The target is the DUF3574 domain-containing protein from Asaia.

Target sequence: MPTSGCMAQNILTNSREMLSITLAFGLTEPGGRAITASEWSDFLAREVTPRFPAGLSVVEAQGQWQDEPGGPVTHEPARLVWILTPRAVTLAPALAAIRDAYRKRFNQQSVGAFIHSGCASF

Starting minibinder sequence: SDETKSLLDNKAYPILKKFEKRMGGNISEEVAERILELYETMHDHLENGEDEAAIKTLEELIKFLEEQ

Backbone model:
């Protein structure tokens, strides 16, 4: 149910509702090949920046998980792309196109995505 | 198919971007909801392996945008 303002607007004055979008990109292909820094920079420049030219942040991250209970912890380098944006009719296809491009270029099963709405001021 | 999904997603973004620019940010909630409905319908067809119906849904979206 949409509202005309964000819920914490009385705390963060002069704020407006925006979407906080996080995309999570693993940097290891199936079979173990590392996706290089130059490949990552090229992907970002070709596929992400043109769709979100107003701005984005890239965070270097390390994912970890266990494939089996009690087994060793597996680590994978990752990049998180954080985008703060108002709603727009282009968002769904923009995110789909970015995620599709990464999946196909680097043989990934998925690209993680999380979206949260909140109050933002600049 | 994955080929069709990629093709349609890559076509949808520039079409909607041009529409957004043409409207100057003046897109009613009703129009925005219809756009999302058609986009979701297109993806539902793709998930069900109904590539031809997904393509027709994108064509329907394009026609809707032209009518605005």

All structures and binding outcomes here are predictions from modelled interfaces, not measurements.

## Candidate 1: position 5

The starting design serves as the first template, and its Lys5 is swapped to Arg. Predicted binding is essentially unchanged. In the binder's first helix, Lys5 forms a salt bridge with target Asp100 but lies near the like-charged target Arg103. Arginine keeps the positive charge and rests against Asp100 without the bridge, while binder Leu16 gains contact with target Val89. The template keeps lysine.

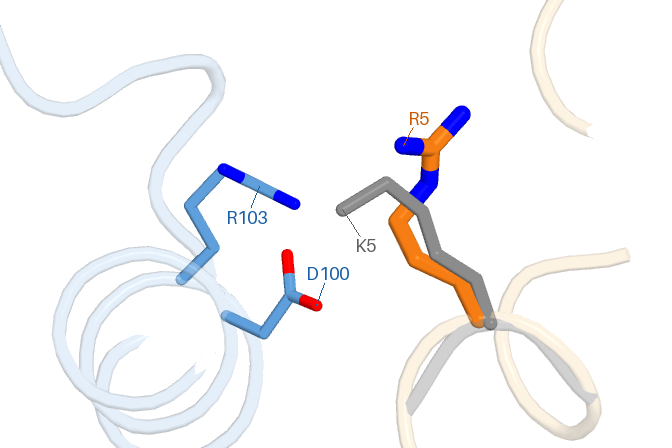
Lys5 to Arg beside target Asp100 and Arg103, with the old side chain gray, the new one orange and target residues blue. Each close-up shows one of several predicted models, with close polar atoms joined by dashes; the discussion ignores those that don't recur across predictions.

## Candidate 2: position 16

Swapping Leu16 to Ala, further along the first helix, weakens predicted binding. Leucine lies against target Pro93, and with alanine the binder can no longer be placed reliably. The smaller side chain may give up nonpolar contact that this template needs, and the swap is set aside.

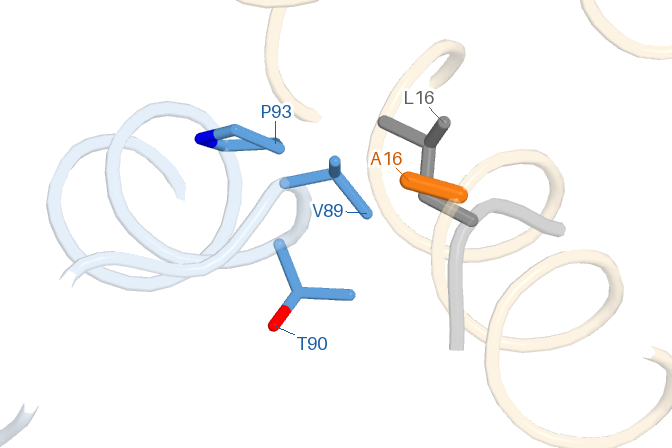
Leu16 to Ala near target Val89, Thr90 and Pro93.

## Candidate 3: positions 9, 16 and 65

This candidate combines Asp9 to Tyr, Leu16 to Ala and Leu65 to Met, and predicted binding is stronger. Asp9 touches target Ala96 but puts a negative charge near target Asp100. Tyrosine removes that charge and spreads across Ala96, Ala97 and Asp100 on the target helix. Ala16 meets target Thr90 in place of Pro93, while position 65, in the third helix, makes no lasting target contact. Binder Ser6 gains a hydrogen bond to Asp100 as Lys5 loses its bridge.

Because Ala16 alone is unfavorable, Tyr9 is a plausible source of the gain, although it is not tested separately. All three swaps enter the template.

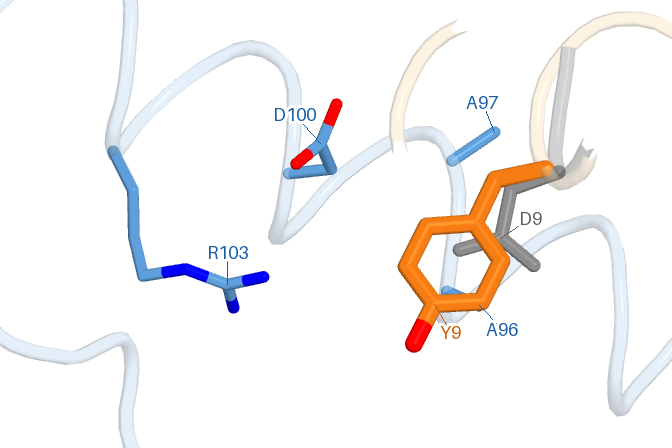
Asp9 to Tyr with target Ala96, Ala97, Asp100 and Arg103.

## Candidate 4: positions 32, 44 and 46

In the binder's second helix, Ala32 to Gln, Asp44 to Ser and Leu46 to Ala together have a negative predicted effect. Glutamine makes fuller contact with target Val89 than alanine does, and the other two positions engage the target steadily neither before nor after. The contacts therefore do not explain the loss, though removing leucine could disturb the binder's own packing. The template stands.

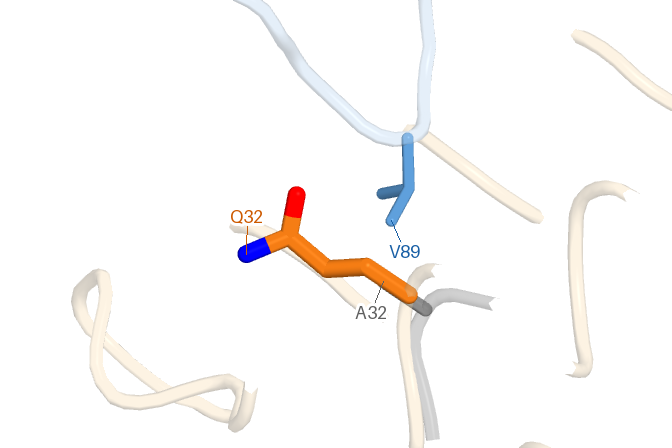
Ala32 to Gln next to target Val89.

## Candidate 5: positions 6, 9 and 16

With Ser6 to Tyr, Tyr9 to Leu and Ala16 to His, predicted binding is much weaker. In the template, Ser6 contacts target Asp100 and Lys104, Tyr9 lies along the target helix, and Ala16 meets target Thr90. The candidate has no dependable bound arrangement, so its contacts are unknown. Crowding at positions 6 and 16 and loss of the ring at 9 are all possible causes. None of the swaps is kept.

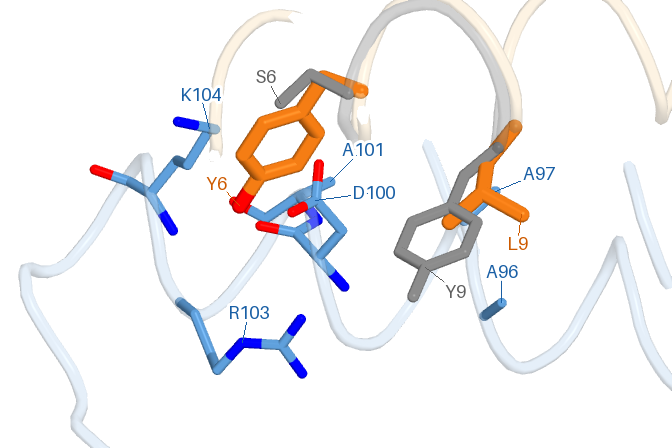
Tyr9 to Leu and Ser6 to Tyr, laid onto the template's pose, near target Ala96, Ala97, Asp100 and Lys104.

## Candidate 6: position 13

The single swap of Tyr13 to Glu gives weaker predicted binding. From the first helix, tyrosine reaches target Arg51, Thr90, Pro93 and Ala94. Glutamate loses Thr90 but keeps the others and forms a salt bridge with Arg51. Nearby, binder Tyr9 trades target Asp100 for Pro93, and binder Glu20 shifts from Thr90 to target Ala88 and the Val89 backbone. The new charge pair apparently cannot replace a broad aromatic surface, and Tyr13 stays.

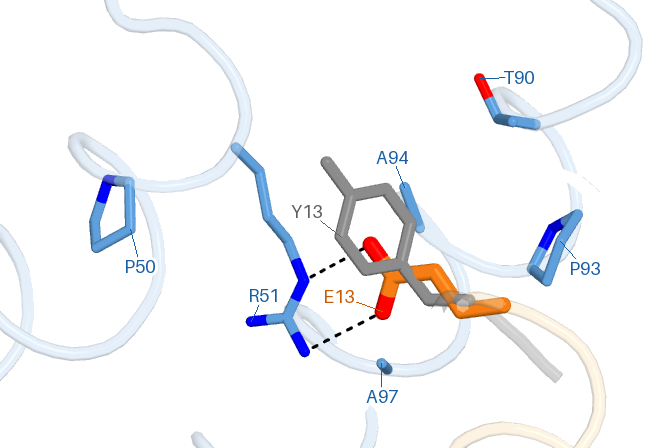
Tyr13 to Glu among target Arg51, Thr90, Pro93 and Ala94.

## Candidate 7: positions 6, 9 and 10

Ser6 to Gln, Tyr9 to Leu and Asn10 to Ser come together, and the predicted effect is negative. Gln6 still touches target Lys104 but lacks serine's hydrogen bond to target Asp100. Leu9 retains target Ala96 and Asp100 without reaching Ala97, and Ser10 loses the faint contacts of asparagine. Thinner coverage of the target helix may account for the result, which leaves the template unchanged.

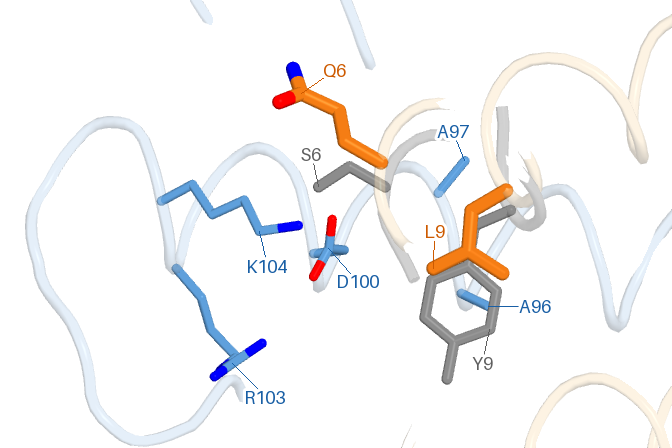
Tyr9 to Leu and Ser6 to Gln with target Ala96, Ala97, Asp100 and Lys104.

## Candidate 8: position 39

Swapping Tyr39 to Phe in the second helix makes predicted binding much stronger. Tyrosine sits against target Ala92 and Pro93 and hydrogen-bonds to the Ala92 backbone. Phenylalanine gives up that bond, keeps both neighbors and adds target Ala96. This patch is nonpolar, so a ring without a hydroxyl probably settles more closely and avoids the cost of taking a polar group out of water. Phe39 joins the template.

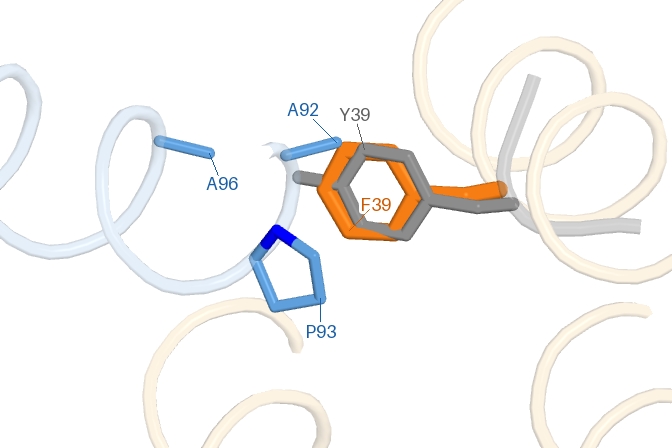
Tyr39 to Phe against target Ala92, Pro93 and Ala96.

## Candidate 9: positions 32, 33 and 35

Ala32 to Gln, Glu33 to Asp and Ile35 to Val, all in the second helix, have a positive predicted effect. Where alanine only grazes Val89 in a target loop, Gln32 lies against both Arg87 and Val89. Asp33 forms a salt bridge with target Arg87 that glutamate does not, and Val35 preserves the contact with Val89. Fuller engagement of this loop is the likely benefit, though no single swap can be credited. All three are carried forward.

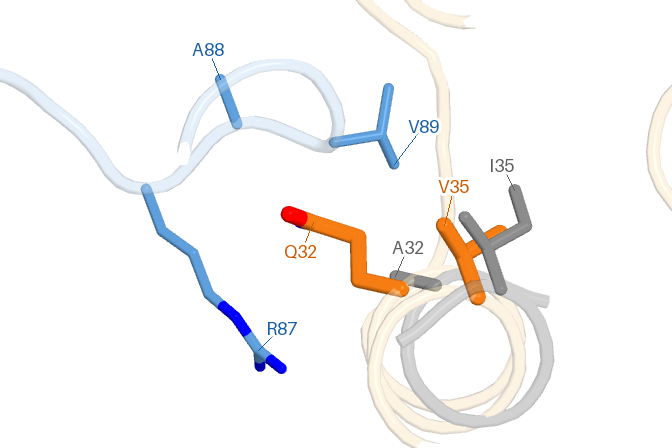
Ala32 to Gln and Ile35 to Val beside target Arg87, Ala88 and Val89.

## Candidate 10: positions 6, 10 and 12

After Ser6 to Thr, Asn10 to Glu and Ala12 to Gln, predicted binding is far weaker. Thr6 keeps a hydrogen bond to target Lys104 but loses the one to Asp100. Glu10 loses light contact with target Arg51 and Ala97, while Gln12 still meets target Pro93. Elsewhere, binder Glu20 and Gln32 gain contacts with the target loop, but Phe39 parts from target Ala92 and Ala96. The binder may have shifted at the ring's expense, and the swaps are dropped.

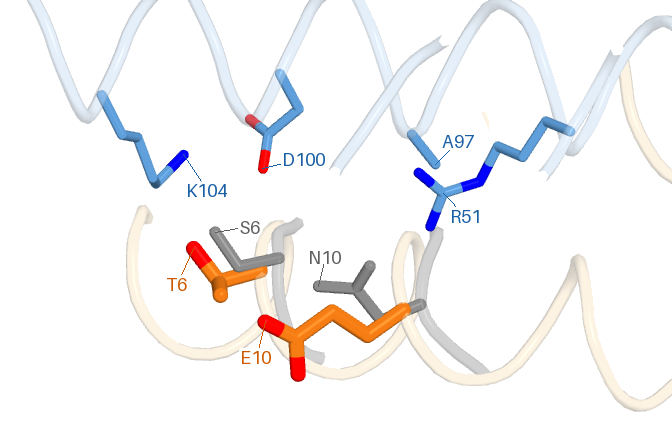
Ser6 to Thr and Asn10 to Glu with target Arg51, Ala97, Asp100 and Lys104.

## Candidate 11: positions 9, 32 and 35

Combining Tyr9 to Phe, Gln32 to Glu and Val35 to Ile has a strongly negative predicted effect. Positions 32 and 35 keep their partners in the target loop, but Phe9 leaves target Ala97 and Asp100 and lies on Pro93 and Ala96. Binder Ala12 loses Pro93, and Phe39 loses Ala96. This rearranged packing may explain the drop, without revealing which swap causes it. The template is retained.

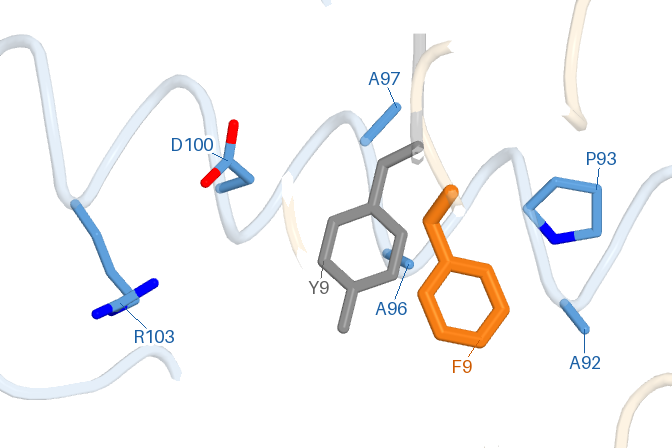
Tyr9 to Phe near target Pro93, Ala96, Ala97 and Asp100.

## Candidate 12: position 14

Pro14 to Glu, within the first helix, strengthens predicted binding. Neither residue has a persistent target contact, so the benefit is presumably indirect. Proline lacks the backbone NH needed for helical hydrogen bonding, and replacing it may give a more regular helix around Tyr13. Binder Ala16 now also reaches target Val89, while Glu20 leaves target Thr90. The template takes Glu14.

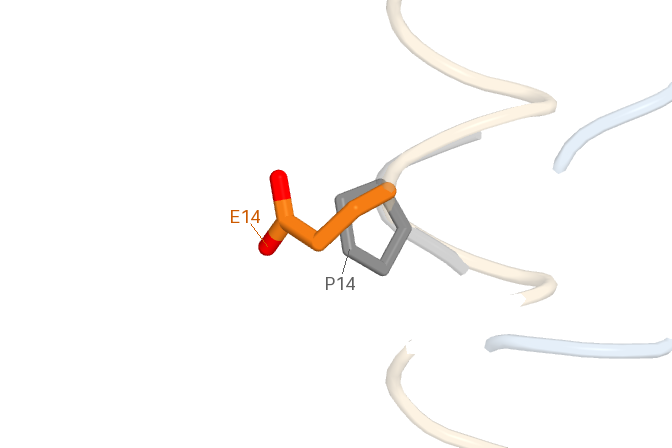
Pro14 to Glu, with no target residue close enough to be drawn.

## Candidate 13: position 39

When Phe39 is swapped to Asp, predicted binding becomes much weaker. The ring covers target Ala92, Pro93 and Ala96, whereas the aspartate variant cannot be positioned with confidence. A short, charged side chain probably both loses the packing and resists burial on this nonpolar patch. Phe39 remains.

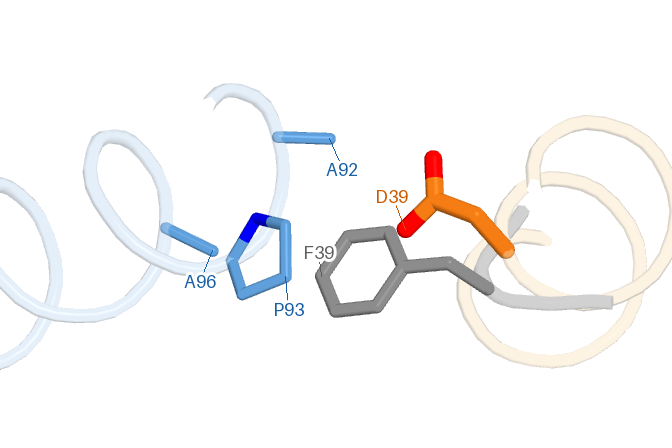
Phe39 to Asp, laid onto the template's pose, by target Ala92, Pro93 and Ala96.

## Candidate 14: positions 12, 33 and 39

For Ala12 to Tyr, Asp33 to Tyr and Phe39 to Asn, the predicted effect is large and negative. Tyr12 maintains contact with target Pro93, but Tyr33 loses the bridge to target Arg87, and Asn39 merely brushes target Ala92. Binder Gln32 also leaves the target loop, and Tyr9 loses target Asp100. New loop contacts from binder Glu20 seem unable to offset such widespread losses, and the candidate is discarded.

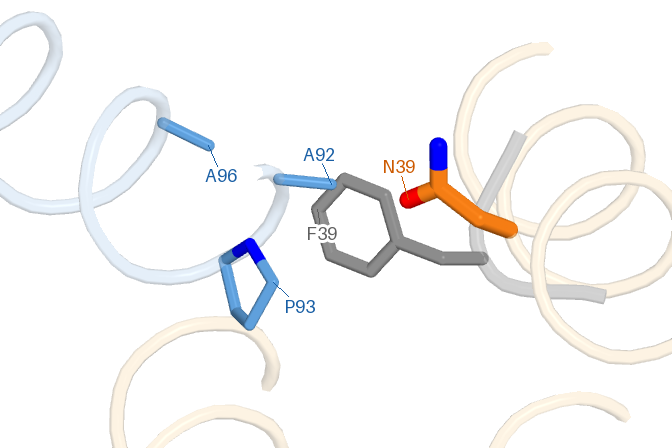
Phe39 to Asn with target Ala92, Pro93 and Ala96.

## Candidate 15: positions 9, 32 and 36

Tyr9 to Phe, Gln32 to Glu and Leu36 to Glu leave predicted binding about the same. Here Phe9 keeps tyrosine's contacts with target Ala96, Ala97 and Asp100, suggesting that the hydroxyl is dispensable in this setting. Glu32 and Glu36 both form new salt bridges with target Arg87, without net gain, so the template does not change. The first two swaps also occur in candidate 11, and their effect may depend on the surrounding sequence.

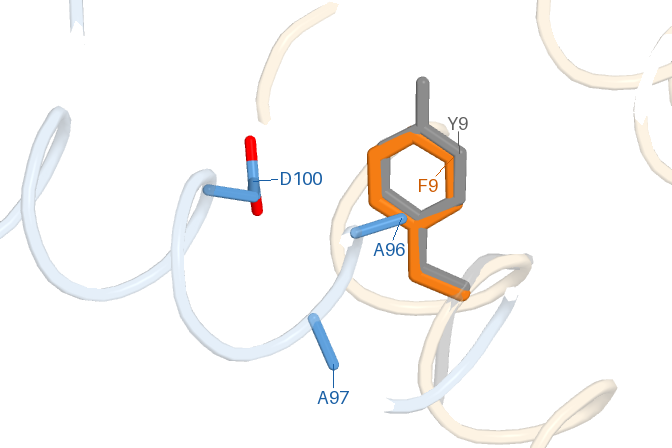
Tyr9 to Phe alongside target Ala96, Ala97 and Asp100.

## Candidate 16: positions 6, 13 and 20

This candidate carries Ser6 to Ala, Tyr13 to Met and Glu20 to Lys, and its predicted binding is far weaker. Position 6 has only marginal target contact either way, and Lys20 settles against target Ala88, which glutamate just skims. Met13 keeps target Thr90, Pro93 and Ala94 but loses Arg51. A need for the ring would agree with candidate 6, although the charge reversal at position 20 may also contribute. No swap is adopted.

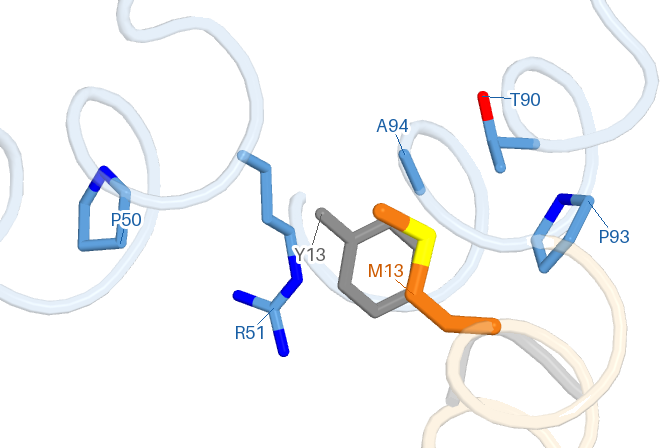
Tyr13 to Met among target Arg51, Thr90, Pro93 and Ala94.

## Candidate 17: positions 3, 16 and 36

Together, Glu3 to Asp, Ala16 to Leu and Leu36 to Met weaken predicted binding. Asp3 turns a glancing contact with target Lys104 into a salt bridge, while Met36 loses slight contacts with target Arg87 and Ala92. Leu16 keeps target Val89 but exchanges Thr90 for Pro93, from which binder Ala12 separates. Leucine is preferred to alanine in the starting design, so any crowding it causes would be specific to this later interface. The template stays as it is.

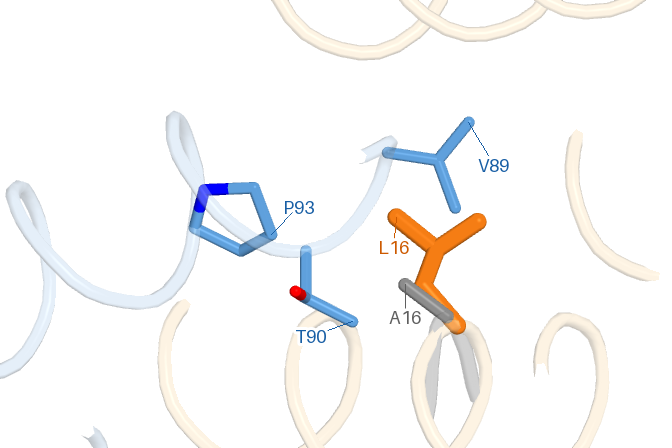
Ala16 to Leu near target Val89, Thr90 and Pro93.

## Candidate 18: positions 5, 27 and 32

With Lys5 to Arg, Ile27 to Val and Gln32 to Asn, the predicted effect is neutral. Arg5 adds contact with target Asp100 but remains near target Arg103. Val27, in a binder loop, largely withdraws from target Val89, and Asn32 loses Val89 while gaining a hydrogen bond to target Arg87. Binder Phe19 picks up Val89, so gains and losses may cancel. These swaps are not carried forward.

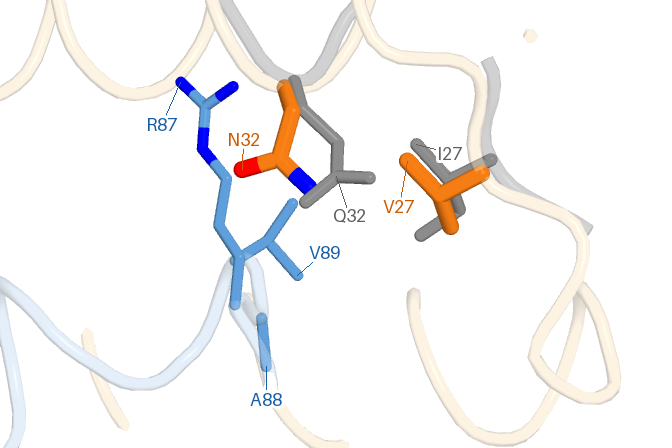
Gln32 to Asn and Ile27 to Val beside target Arg87, Ala88 and Val89.

## Candidate 19: position 10

Swapping Asn10 to Arg makes little difference to predicted binding. Asparagine hydrogen-bonds to target Arg51, whereas arginine forms a salt bridge with target Glu47 and brings its positive charge close to Arg51. The repulsion and lost hydrogen bond plausibly offset the new attraction. The template keeps Asn10.

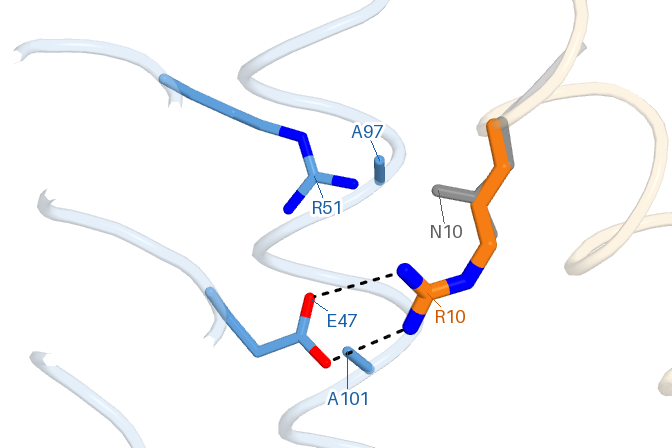
Asn10 to Arg with target Glu47, Arg51, Ala97 and Ala101.

## The final design and the target's preferences

The best design is candidate 12, with a confidently modelled interface and much stronger predicted binding than the start. It carries Asp9 to Tyr, Pro14 to Glu, Leu16 to Ala, Ala32 to Gln, Glu33 to Asp, Ile35 to Val, Tyr39 to Phe and Leu65 to Met.

Final sequence: SDETKSLLYNKAYEIAKKFEKRMGGNISEEVQDRVLELFETMHDHLENGEDEAAIKTLEELIKFMEEQ

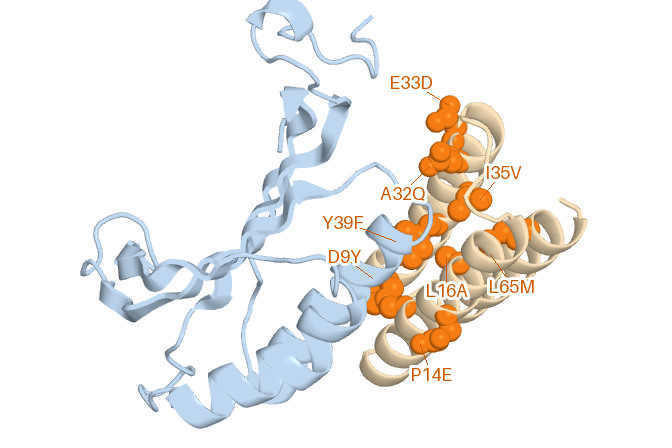
The final complex, with the target pale blue, the binder pale orange and side chains that differ from the start as orange spheres.

The predictions favor aromatic side chains over the target's alanine-rich helix. Binder Phe39 covers target Ala92, Pro93 and Ala96, and binder Tyr13 spans target Arg51, Thr90, Pro93 and Ala94; single swaps support both choices. A ring at binder position 9, over target Ala96, Ala97 and Asp100, is supported only by combined swaps.

Around these rings, the favored binder has small residues at positions 12 and 16 and no proline at 14. Its nonpolar Ile27 and Val35 meet target Val89, its polar Gln32 and acidic Asp33 engage target Arg87, and its neutral Asn10 hydrogen-bonds to target Arg51.

The predictions disfavor polar or charged groups at binder position 39, loss of the ring at 13 and, more tentatively, an acid at 9 beside target Asp100. Extra salt bridges often bring no predicted gain, so they are best added only where the aromatic packing stays intact.